# Editing an antibody Fv against a BppU N-terminal domain-containing protein

The binder covers a patch of strands and loops on a BppU N-terminal domain-containing protein, where hydrophobic side chains, asparagines and lysines lie exposed.

Target sequence: MDEVQLTKGDSLNFIFEIEETKQDLESCFFTCVKNKGDTNYAFIKSLNNGIKKVKTTGNSVIYSVRVAPEDTKNLDGTEYFAELKIKIDNDVFTPFQIILKFIDSIYKGVV

Starting Fv: VH: QVQLVESGAEVKKPGSSVKVSCKASGGDFPYLDFSWVRQAPGRGLEWMGRFNVFTGTTNYAQNFPGRVTITADKSTSTVYMELRSLTSDDTAVYYCARVLANNTLDVWGQGTMVTVSS VL: AIRMTQSPSTLSASVGDRVTITCRASQTIEDYLAWYQQKPGKAPKLLIYDADTLKSGVPSRFSGSGSGTEFTLTISSLQPDDFATYYCQQGYDEDQVTFGQGTRLEIK

A model of the two together, with the target as the first chain:
């Protein structure tokens, strides 16, 4: 499982591409939990709440995901597990899973 | 394939509340996202809020400060919109709609007329 | 909230005319713009999303264009069935969705 290091309270933006289709997603979720198997999310992003459709190019559709400072600034742990889950028709996929390693900001002031 | 059927017309007194229901079929309800939109007679469309069934996340229009609550019942595949502290200015048709990416409202209920009069 | 301004407020045209309805946003909304048609006594119906993408089943005489702050809905050859009110709607702001005030299209 890939690891990504972040500073608590920083922004994270990334994109993902659904290839070989022009079909819009019915739903998708970027979910972050403290422990695998938790049902209480540290944060969750969904269509119209941090996930936007960016464009359709050729036979693919591109989406963006934004994790905002508010999602992470008050986390009390350092290692979290996140995944992207998508739903198209009756099918559900998990394109990737990652470990989010959070470190505290050195500067504790307001920016 | 998703179809939305709303509850029947209502007549309410000023100061009371109304709760409109929206029953969804033909889709996978726990994965649906809904908005409520109203339209006063002879007027335009006014967005009221959005509710994601899976996450429970809500977003409410600033034009209704503290007056709107959107909820869902997964066992009946039904979304509800409650509007409190009614006035005659709240007389309108209330629509539910399924939300796709970029707040696109692709399927609409038939609308519920709510009349507020003394 | 992002203000959406439509023009004209009312448009009268004849069958066969090419008509254009304009929608302007108070700030950039990129291409996150939808168009709806509403006939009297009925719910709105989605025509176009993402500024220029025609919803399945909508006649090809309808088209959308624009990005940023300026958008147009065009009907290339007006039909009697096109008598309706048309609304634009921005989906850029996840917290506050807004509609234009509407354009009533009347057939002469």
């Amino acid at each position: 499982m890939d690891e990504v290091q972040l500073t608590k309270g920083d922004s994270l933006n990334f994109i993902f591409e659904i290839e070989e289709t022009k079909q819009d997603l019915e739903s998708c979720f970027f979910t972050c939990v403290k422990n695998k198997g938790d049902t209480n999310y540290a944060f969750i992003k969904s269509l119209n709440n941090g996930i936007k459709k960016v464009k359709t190019t050729g036979n693919s559709v591109i989406y963006s995901v934004r994790v905002a400072p508010e999602d992470t600034k008050n986390l009390d742990g350092t290692e979290y597990f996140a995944e992207l889950k998508i739903k198209i028709d009756n099918d559900v996929f998990t394109p990737f899973q990652i470990i989010l390693k959070f470190i505290d900001s050195i500067y504790k002031g307001v920016v | 394939q998703v179809q939305l059927v709303e509850s029947g017309a209502e007549v309410k007194k000023p100061g009371s509340s109304v709760k409109v229901s929206c029953k969804a079929s033909g889709g996978d309800f726990p994965y649906l996202d809904f908005s409520w939109v109203r339209q006063a007679p002879g007027r335009g469309l006014e967005w009221m809020g959005r509710f994601n069934v899976f996450t429970g996340t809500t977003n409410y229009a600033q034009n209704f400060p503290g007056r709107v609550t959107i909820t869902a019942d997964k066992s009946t595949s039904t979304v509800y919109m409650e509007l409190r502290s009614l006035t005659s200015d709240d007389t309108a048709v209330y629509y539910c709609a399924r939300v796709l990416a970029n707040n696109t409202l692709d399927v609409w209920g038939q609308g519920t007329m709510v009349t507020v009069s003394s | 909230a992002i203000r959406m301004t439509q023009s004209p407020s009312t448009l009268s045209a004849s069958v066969g005319d090419r008509v254009t309805i304009t929608c302007r946003a108070s700030q950039t909304i990129e291409d996150y713009l939808a168009w709806y048609q509403q006939k009297p006594g009925k719910a709105p119906k989605l025509l176009i999303y993402d500024a220029d993408t025609l919803k399945s089943g909508v006649p090809s005489r309808f088209s959308g264009s624009g990005s940023g702050t300026e958008f147009t809905l065009t009907i290339s050859s007006l039909q009697p069935d096109d008598f309706a009110t048309y609304y634009c709607q921005q989906g850029y702001d996840e917290d506050q969705v807004t509609f234009g005030q509407g354009t009533r299209l009347e057939i002469k």

Numbering runs sequentially along each chain. At the start, the heavy chain meets target K87 with CDR-H1, F29 and I44 with CDR-H2, and N48 with CDR-H3, while the light chain reaches target K52 and K53.

All structures and outcomes here are computed predictions, untested by experiment. Each mutant is compared with the parent sequence, the best design so far.

## Heavy-chain L to Y at position 100; light-chain Y to F at 32, Y to M at 49, Y to T at 92

Problem: What comes of adding a tyrosine to CDR-H3 while replacing light-chain tyrosines?

Solution: A large predicted loss. In the parent sequence, heavy-chain L100 hydrogen-bonds to target N48, and light-chain Y32 and Y92 engage target K52. The mutant cannot be placed reliably, so the cause is unclear.

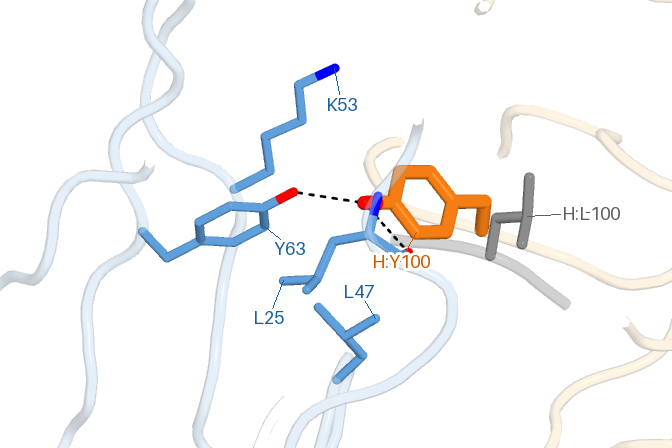
Heavy-chain L (gray) to Y (orange) at position 100, with target L25, L47, K53 and Y63 (blue). Dashes in these pictures mark polar contacts in a single prediction; a bond that most other predictions lack is treated as absent in the text.

## Heavy-chain L to A at position 100; light-chain Y to M at 92

Problem: How do smaller side chains fare in CDR-H3 and CDR-L3?

Solution: Predicted binding is reduced. The backbones keep their hydrogen bonds to target N48 and K52, respectively, so the contacts do not explain the decline.

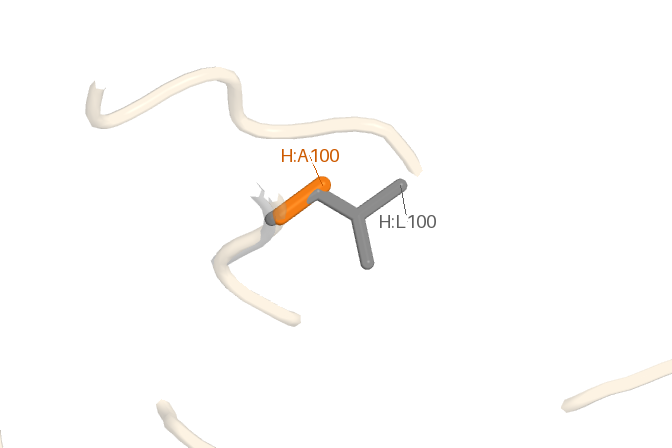
Heavy-chain L to A at position 100, with no target residue near enough to show.

## Heavy-chain F to I at position 54, V to G at 99

Problem: What does trimming CDR-H2 and CDR-H3 do?

Solution: It brings a predicted loss, despite new contacts elsewhere. Heavy-chain I54 still meets target F29 but loses I44, and G99 gives up a faint contact with target N48. Poorer hydrophobic coverage or a looser loop may be responsible.

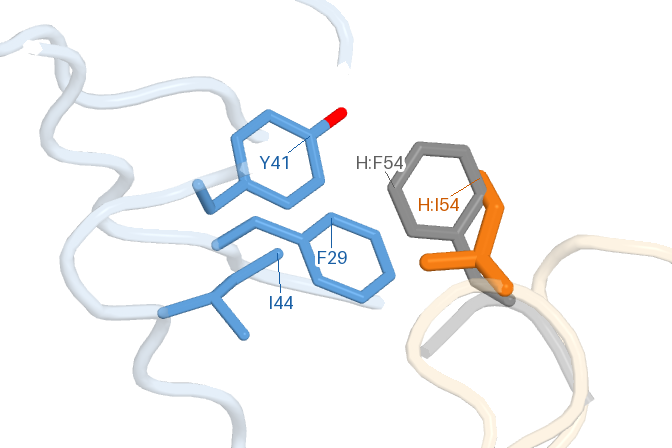
Heavy-chain F to I at position 54, with target F29, Y41 and I44.

## Heavy-chain D to Y at position 28, L to H at 100, N to R at 102; light-chain E to L at 94

Problem: What happens when the loops become more positive?

Solution: Predicted binding is greatly reduced, and no dependable complex emerges. Heavy-chain D28 can no longer supply its salt bridge to target K87, and arginine replaces a residue lying against target K53, which suggests a charge mismatch.

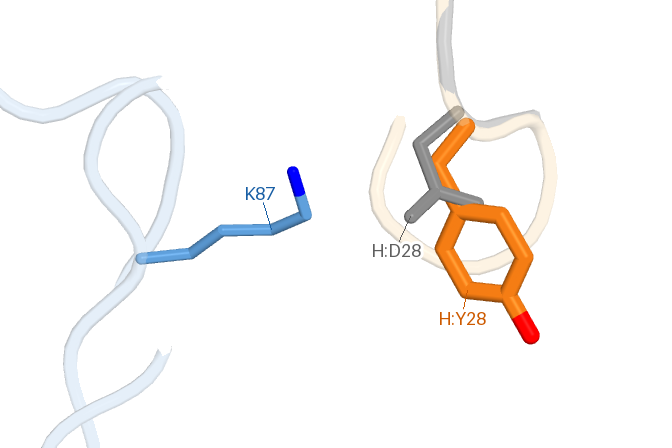
Heavy-chain D to Y at position 28, overlaid on the parent structure beside target K87.

## Heavy-chain V to I at position 99, N to P at 103; light-chain D to F at 50, Y to K at 92

Problem: How does a CDR-H3 proline fare amid these other edits?

Solution: The predicted loss is large, with the binder's placement uncertain. Proline may disturb the backbone that hydrogen-bonds to target N48, and phenylalanine cannot reproduce light-chain D50's salt bridge to target K53. Neither effect is isolated.

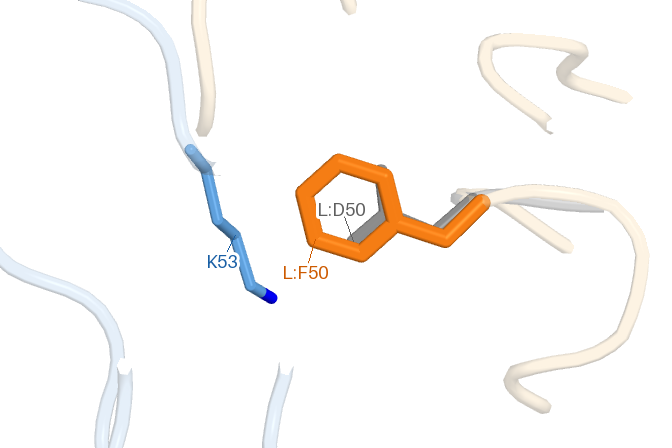
Light-chain D to F at position 50, overlaid on the parent structure beside target K53.

## Heavy-chain F to K at position 54, N to D at 102

Problem: What follows from adding charges to CDR-H2 and CDR-H3?

Solution: Predicted binding falls sharply, leaving no trustworthy structure. Lysine plausibly suits target F29 and I44 less than a ring does, though aspartate could also upset heavy-chain N102's hydrogen bonds to target N48 and K53.

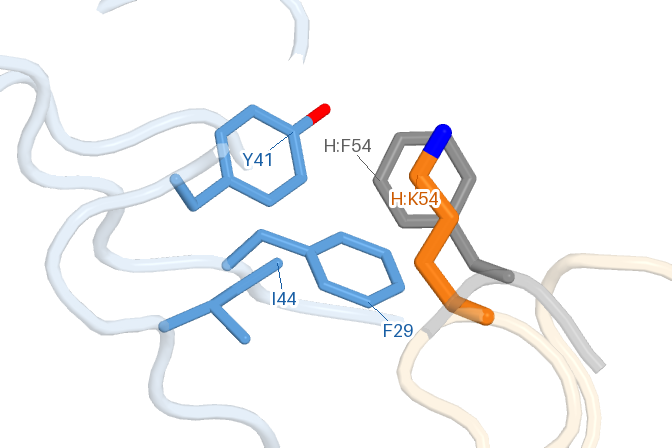
Heavy-chain F to K at position 54, with target F29, Y41 and I44.

## Heavy-chain Y to G at position 31

Problem: What is the effect of removing this CDR-H1 side chain?

Solution: A predicted loss. Tyrosine rests against target F29 and K87, whereas glycine only grazes E26, S27 and F29. The lost packing probably outweighs a new contact between heavy-chain F54 and target Y41.

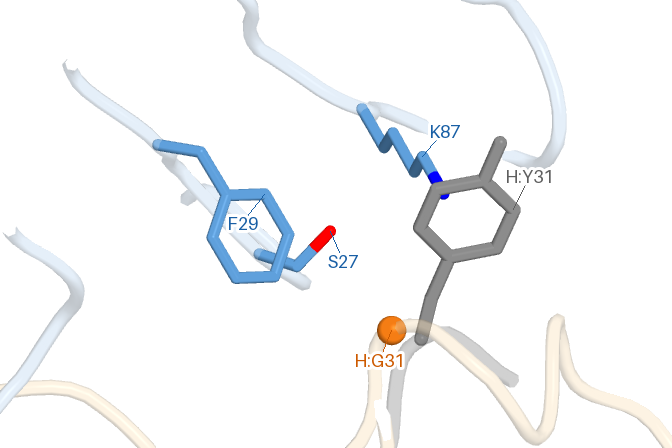
Heavy-chain Y to G at position 31, with target S27, F29 and K87.

## Heavy-chain T to R at position 104

Problem: How does a long, positive side chain fare here in CDR-H3?

Solution: Predicted binding is improved, and this mutant becomes the parent sequence. Threonine has no lasting target contact, but arginine forms a salt bridge with target D24, apparently outweighing repulsion from nearby target K53.

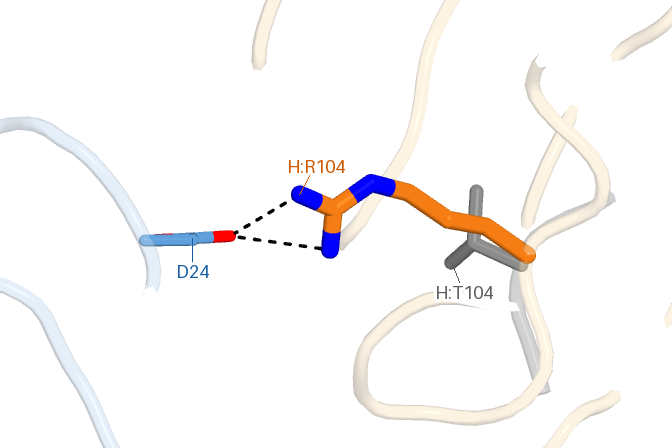
Heavy-chain T to R at position 104, with target D24.

## Heavy-chain R to D at position 104; light-chain D to T at 50

Problem: What if CDR-H3 takes on an acid and CDR-L2 gives one up?

Solution: A large predicted loss follows. The salt bridges to target D24 and K53 disappear, and a new one between heavy-chain R98 and target E26 seems insufficient to compensate.

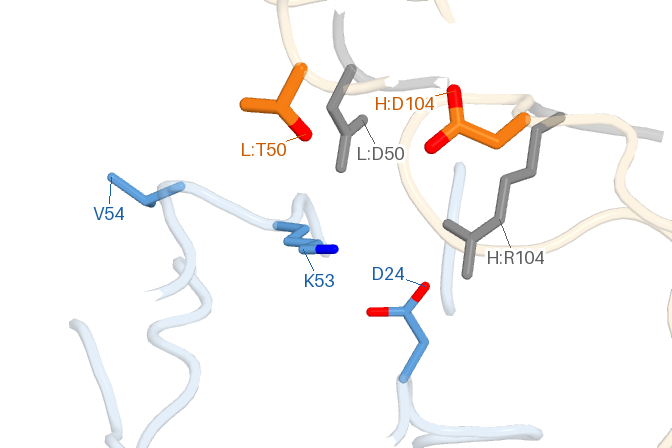
Light-chain D to T at position 50 and heavy-chain R to D at 104, with target D24, K53 and V54.

## Heavy-chain T to N at position 57; light-chain Y to F at 32

Problem: What do these edits to CDR-H2 and CDR-L1 do?

Solution: Predicted binding is essentially unchanged, and the parent sequence stays. Heavy-chain N57 remains peripheral. Light-chain F32 still leans on target K52 but loses the hydrogen bond to K53's backbone, suggesting that bond is dispensable.

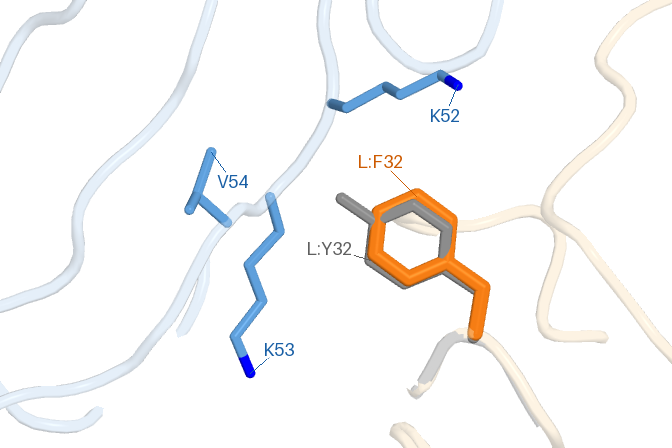
Light-chain Y to F at position 32, with target K52, K53 and V54.

## Heavy-chain L to V at position 100; light-chain Y to F at 92

Problem: How do related side chains fare in CDR-H3 and CDR-L3?

Solution: The prediction is about level, so the edits are not kept. Backbone hydrogen bonds to target N48 and K52 persist, as they do with alanine and methionine. This pair may preserve loop shape better.

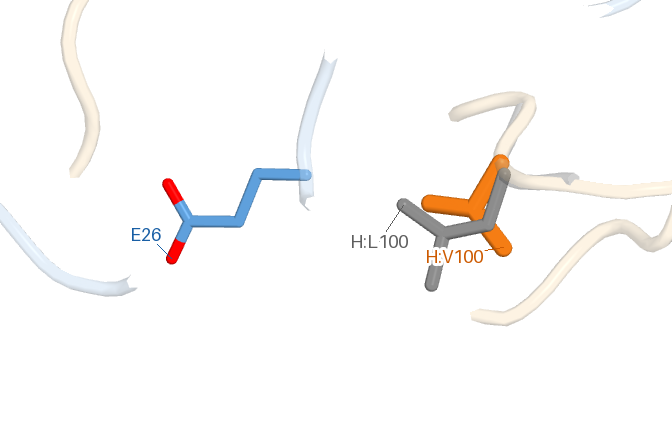
Heavy-chain L to V at position 100, with target E26.

## Heavy-chain L to Y at position 32, D to E at 33, R to S at 50; light-chain Y to Q at 32

Problem: What comes of editing CDR-H1, CDR-H2 and CDR-L1 together?

Solution: A predicted gain, and a new parent sequence. Heavy-chain S50 loses arginine's hydrogen bonds to target N48 and N49, but heavy-chain E33, longer than aspartate, now bonds to N48. Heavy-chain N52 gains a bond to target S46. Heavy-chain Y32 and light-chain Q32 only brush the target. No single edit can be credited.

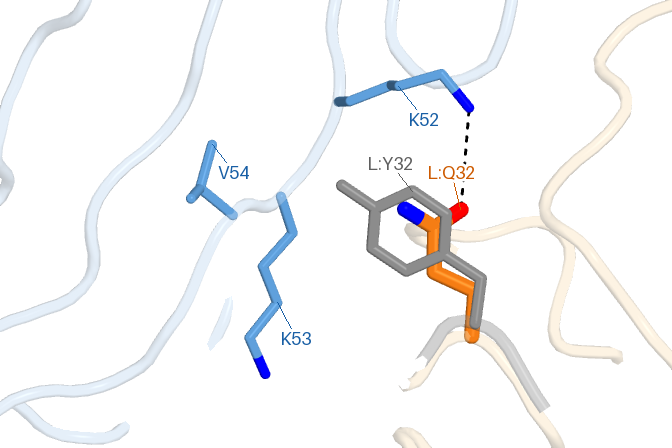
Light-chain Y to Q at position 32, with target K52, K53 and V54.

## Heavy-chain Y to Q at position 31, F to D at 54, A to W at 101, N to S at 102

Problem: What if aromatic bulk leaves CDR-H1 and CDR-H2 and enters CDR-H3?

Solution: Predicted binding is much reduced, with no reliable arrangement. The rings covering target K87, V92, F29 and I44 are gone, and tryptophan may crowd the space beside target K53.

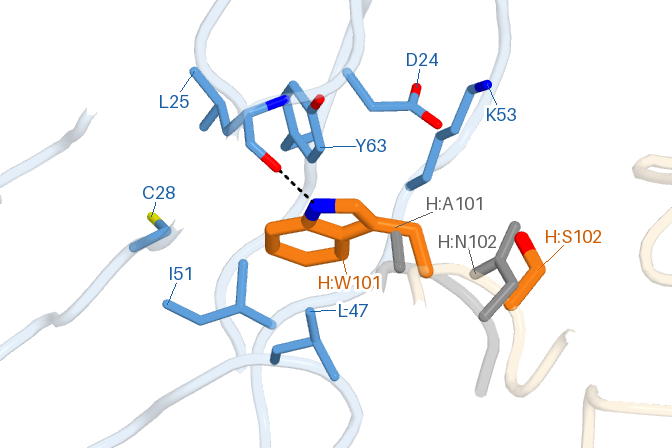
Heavy-chain A to W at position 101 and N to S at 102, with target residues including L47, I51 and K53.

## Heavy-chain F to Y at position 54, T to I at 57

Problem: How does CDR-H2 respond to gaining one hydroxyl and shedding another?

Solution: Predicted binding is improved, and both edits join the parent sequence. Heavy-chain Y54 keeps a ring against target F29 and I44, while heavy-chain I57 skims target Y41, I44 and N49. Elsewhere, heavy-chain A101 shifts from target K53 to L47, and hydrogen bonds to target S46 and N49 vanish. Better hydrophobic fit is possible, but the contacts are inconclusive.

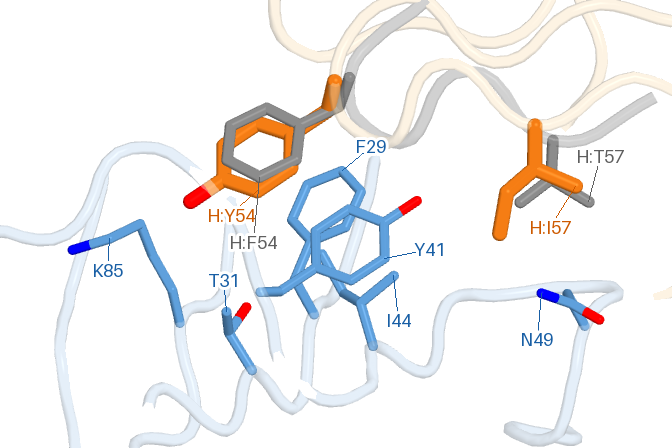
Heavy-chain F to Y at position 54 and T to I at 57, with target residues including F29, Y41, I44 and N49.

## Heavy-chain Y to V at position 54, T to F at 55, L to E at 100; light-chain D to E at 50

Problem: What results from moving the CDR-H2 ring and introducing glutamates?

Solution: A large predicted loss, with the complex unresolved. In the parent sequence these positions contact target F29, I44, E26 and K53. Disrupted packing or repulsion between heavy-chain E100 and target E26 could contribute.

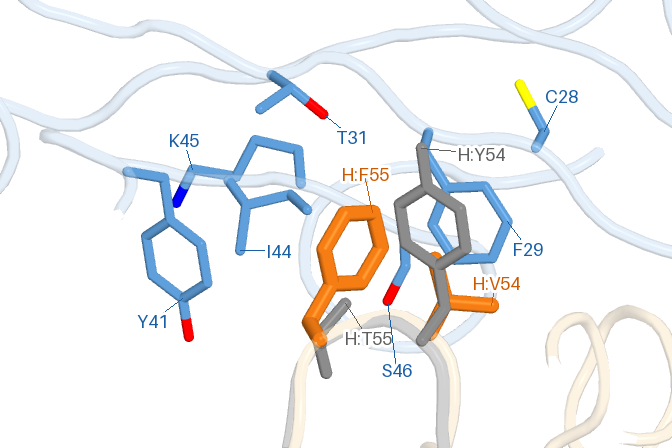
Heavy-chain Y to V at position 54 and T to F at 55, overlaid on the parent structure near target F29, Y41 and I44.

## What this target wants

The best design comes from the mutant introducing heavy-chain Y54 and I57. It also carries heavy-chain Y32, E33, S50 and R104 and light-chain Q32, and its predicted binding is greatly improved over the start.

Final Fv: VH: QVQLVESGAEVKKPGSSVKVSCKASGGDFPYYEFSWVRQAPGRGLEWMGSFNVYTGITNYAQNFPGRVTITADKSTSTVYMELRSLTSDDTAVYYCARVLANNRLDVWGQGTMVTVSS VL: AIRMTQSPSTLSASVGDRVTITCRASQTIEDQLAWYQQKPGKAPKLLIYDADTLKSGVPSRFSGSGSGTEFTLTISSLQPDDFATYYCQQGYDEDQVTFGQGTRLEIK

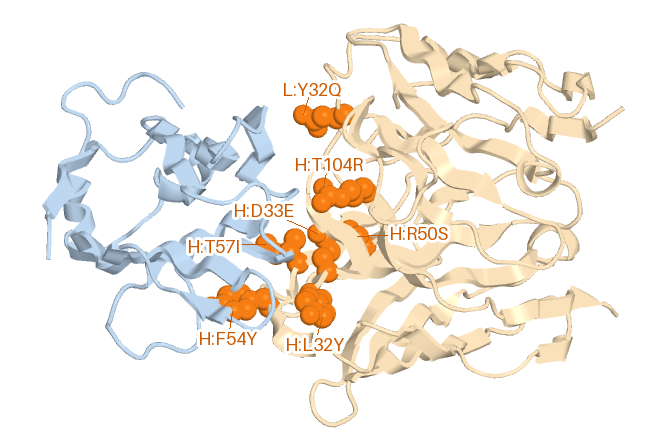
The final complex, with the target pale blue, the binder pale orange and changed side chains as orange spheres.

The predictions favor aromatic side chains at heavy-chain 31, against target K87 and V92, and at heavy-chain 54, against target F29 and I44. They favor matched charges: heavy-chain D28, R98 and R104 pair with target K87, E26 and D24, respectively, and light-chain D50 with target K53. Target N48 is held by the CDR-H3 backbone, heavy-chain E33 and light-chain E94.

Single edits support heavy-chain Y31 and R104 most directly. Combined edits caution against charged or smaller residues at heavy-chain 54, removing acids that face target lysines, and putting proline or bulkier side chains at heavy-chain 100 to 103.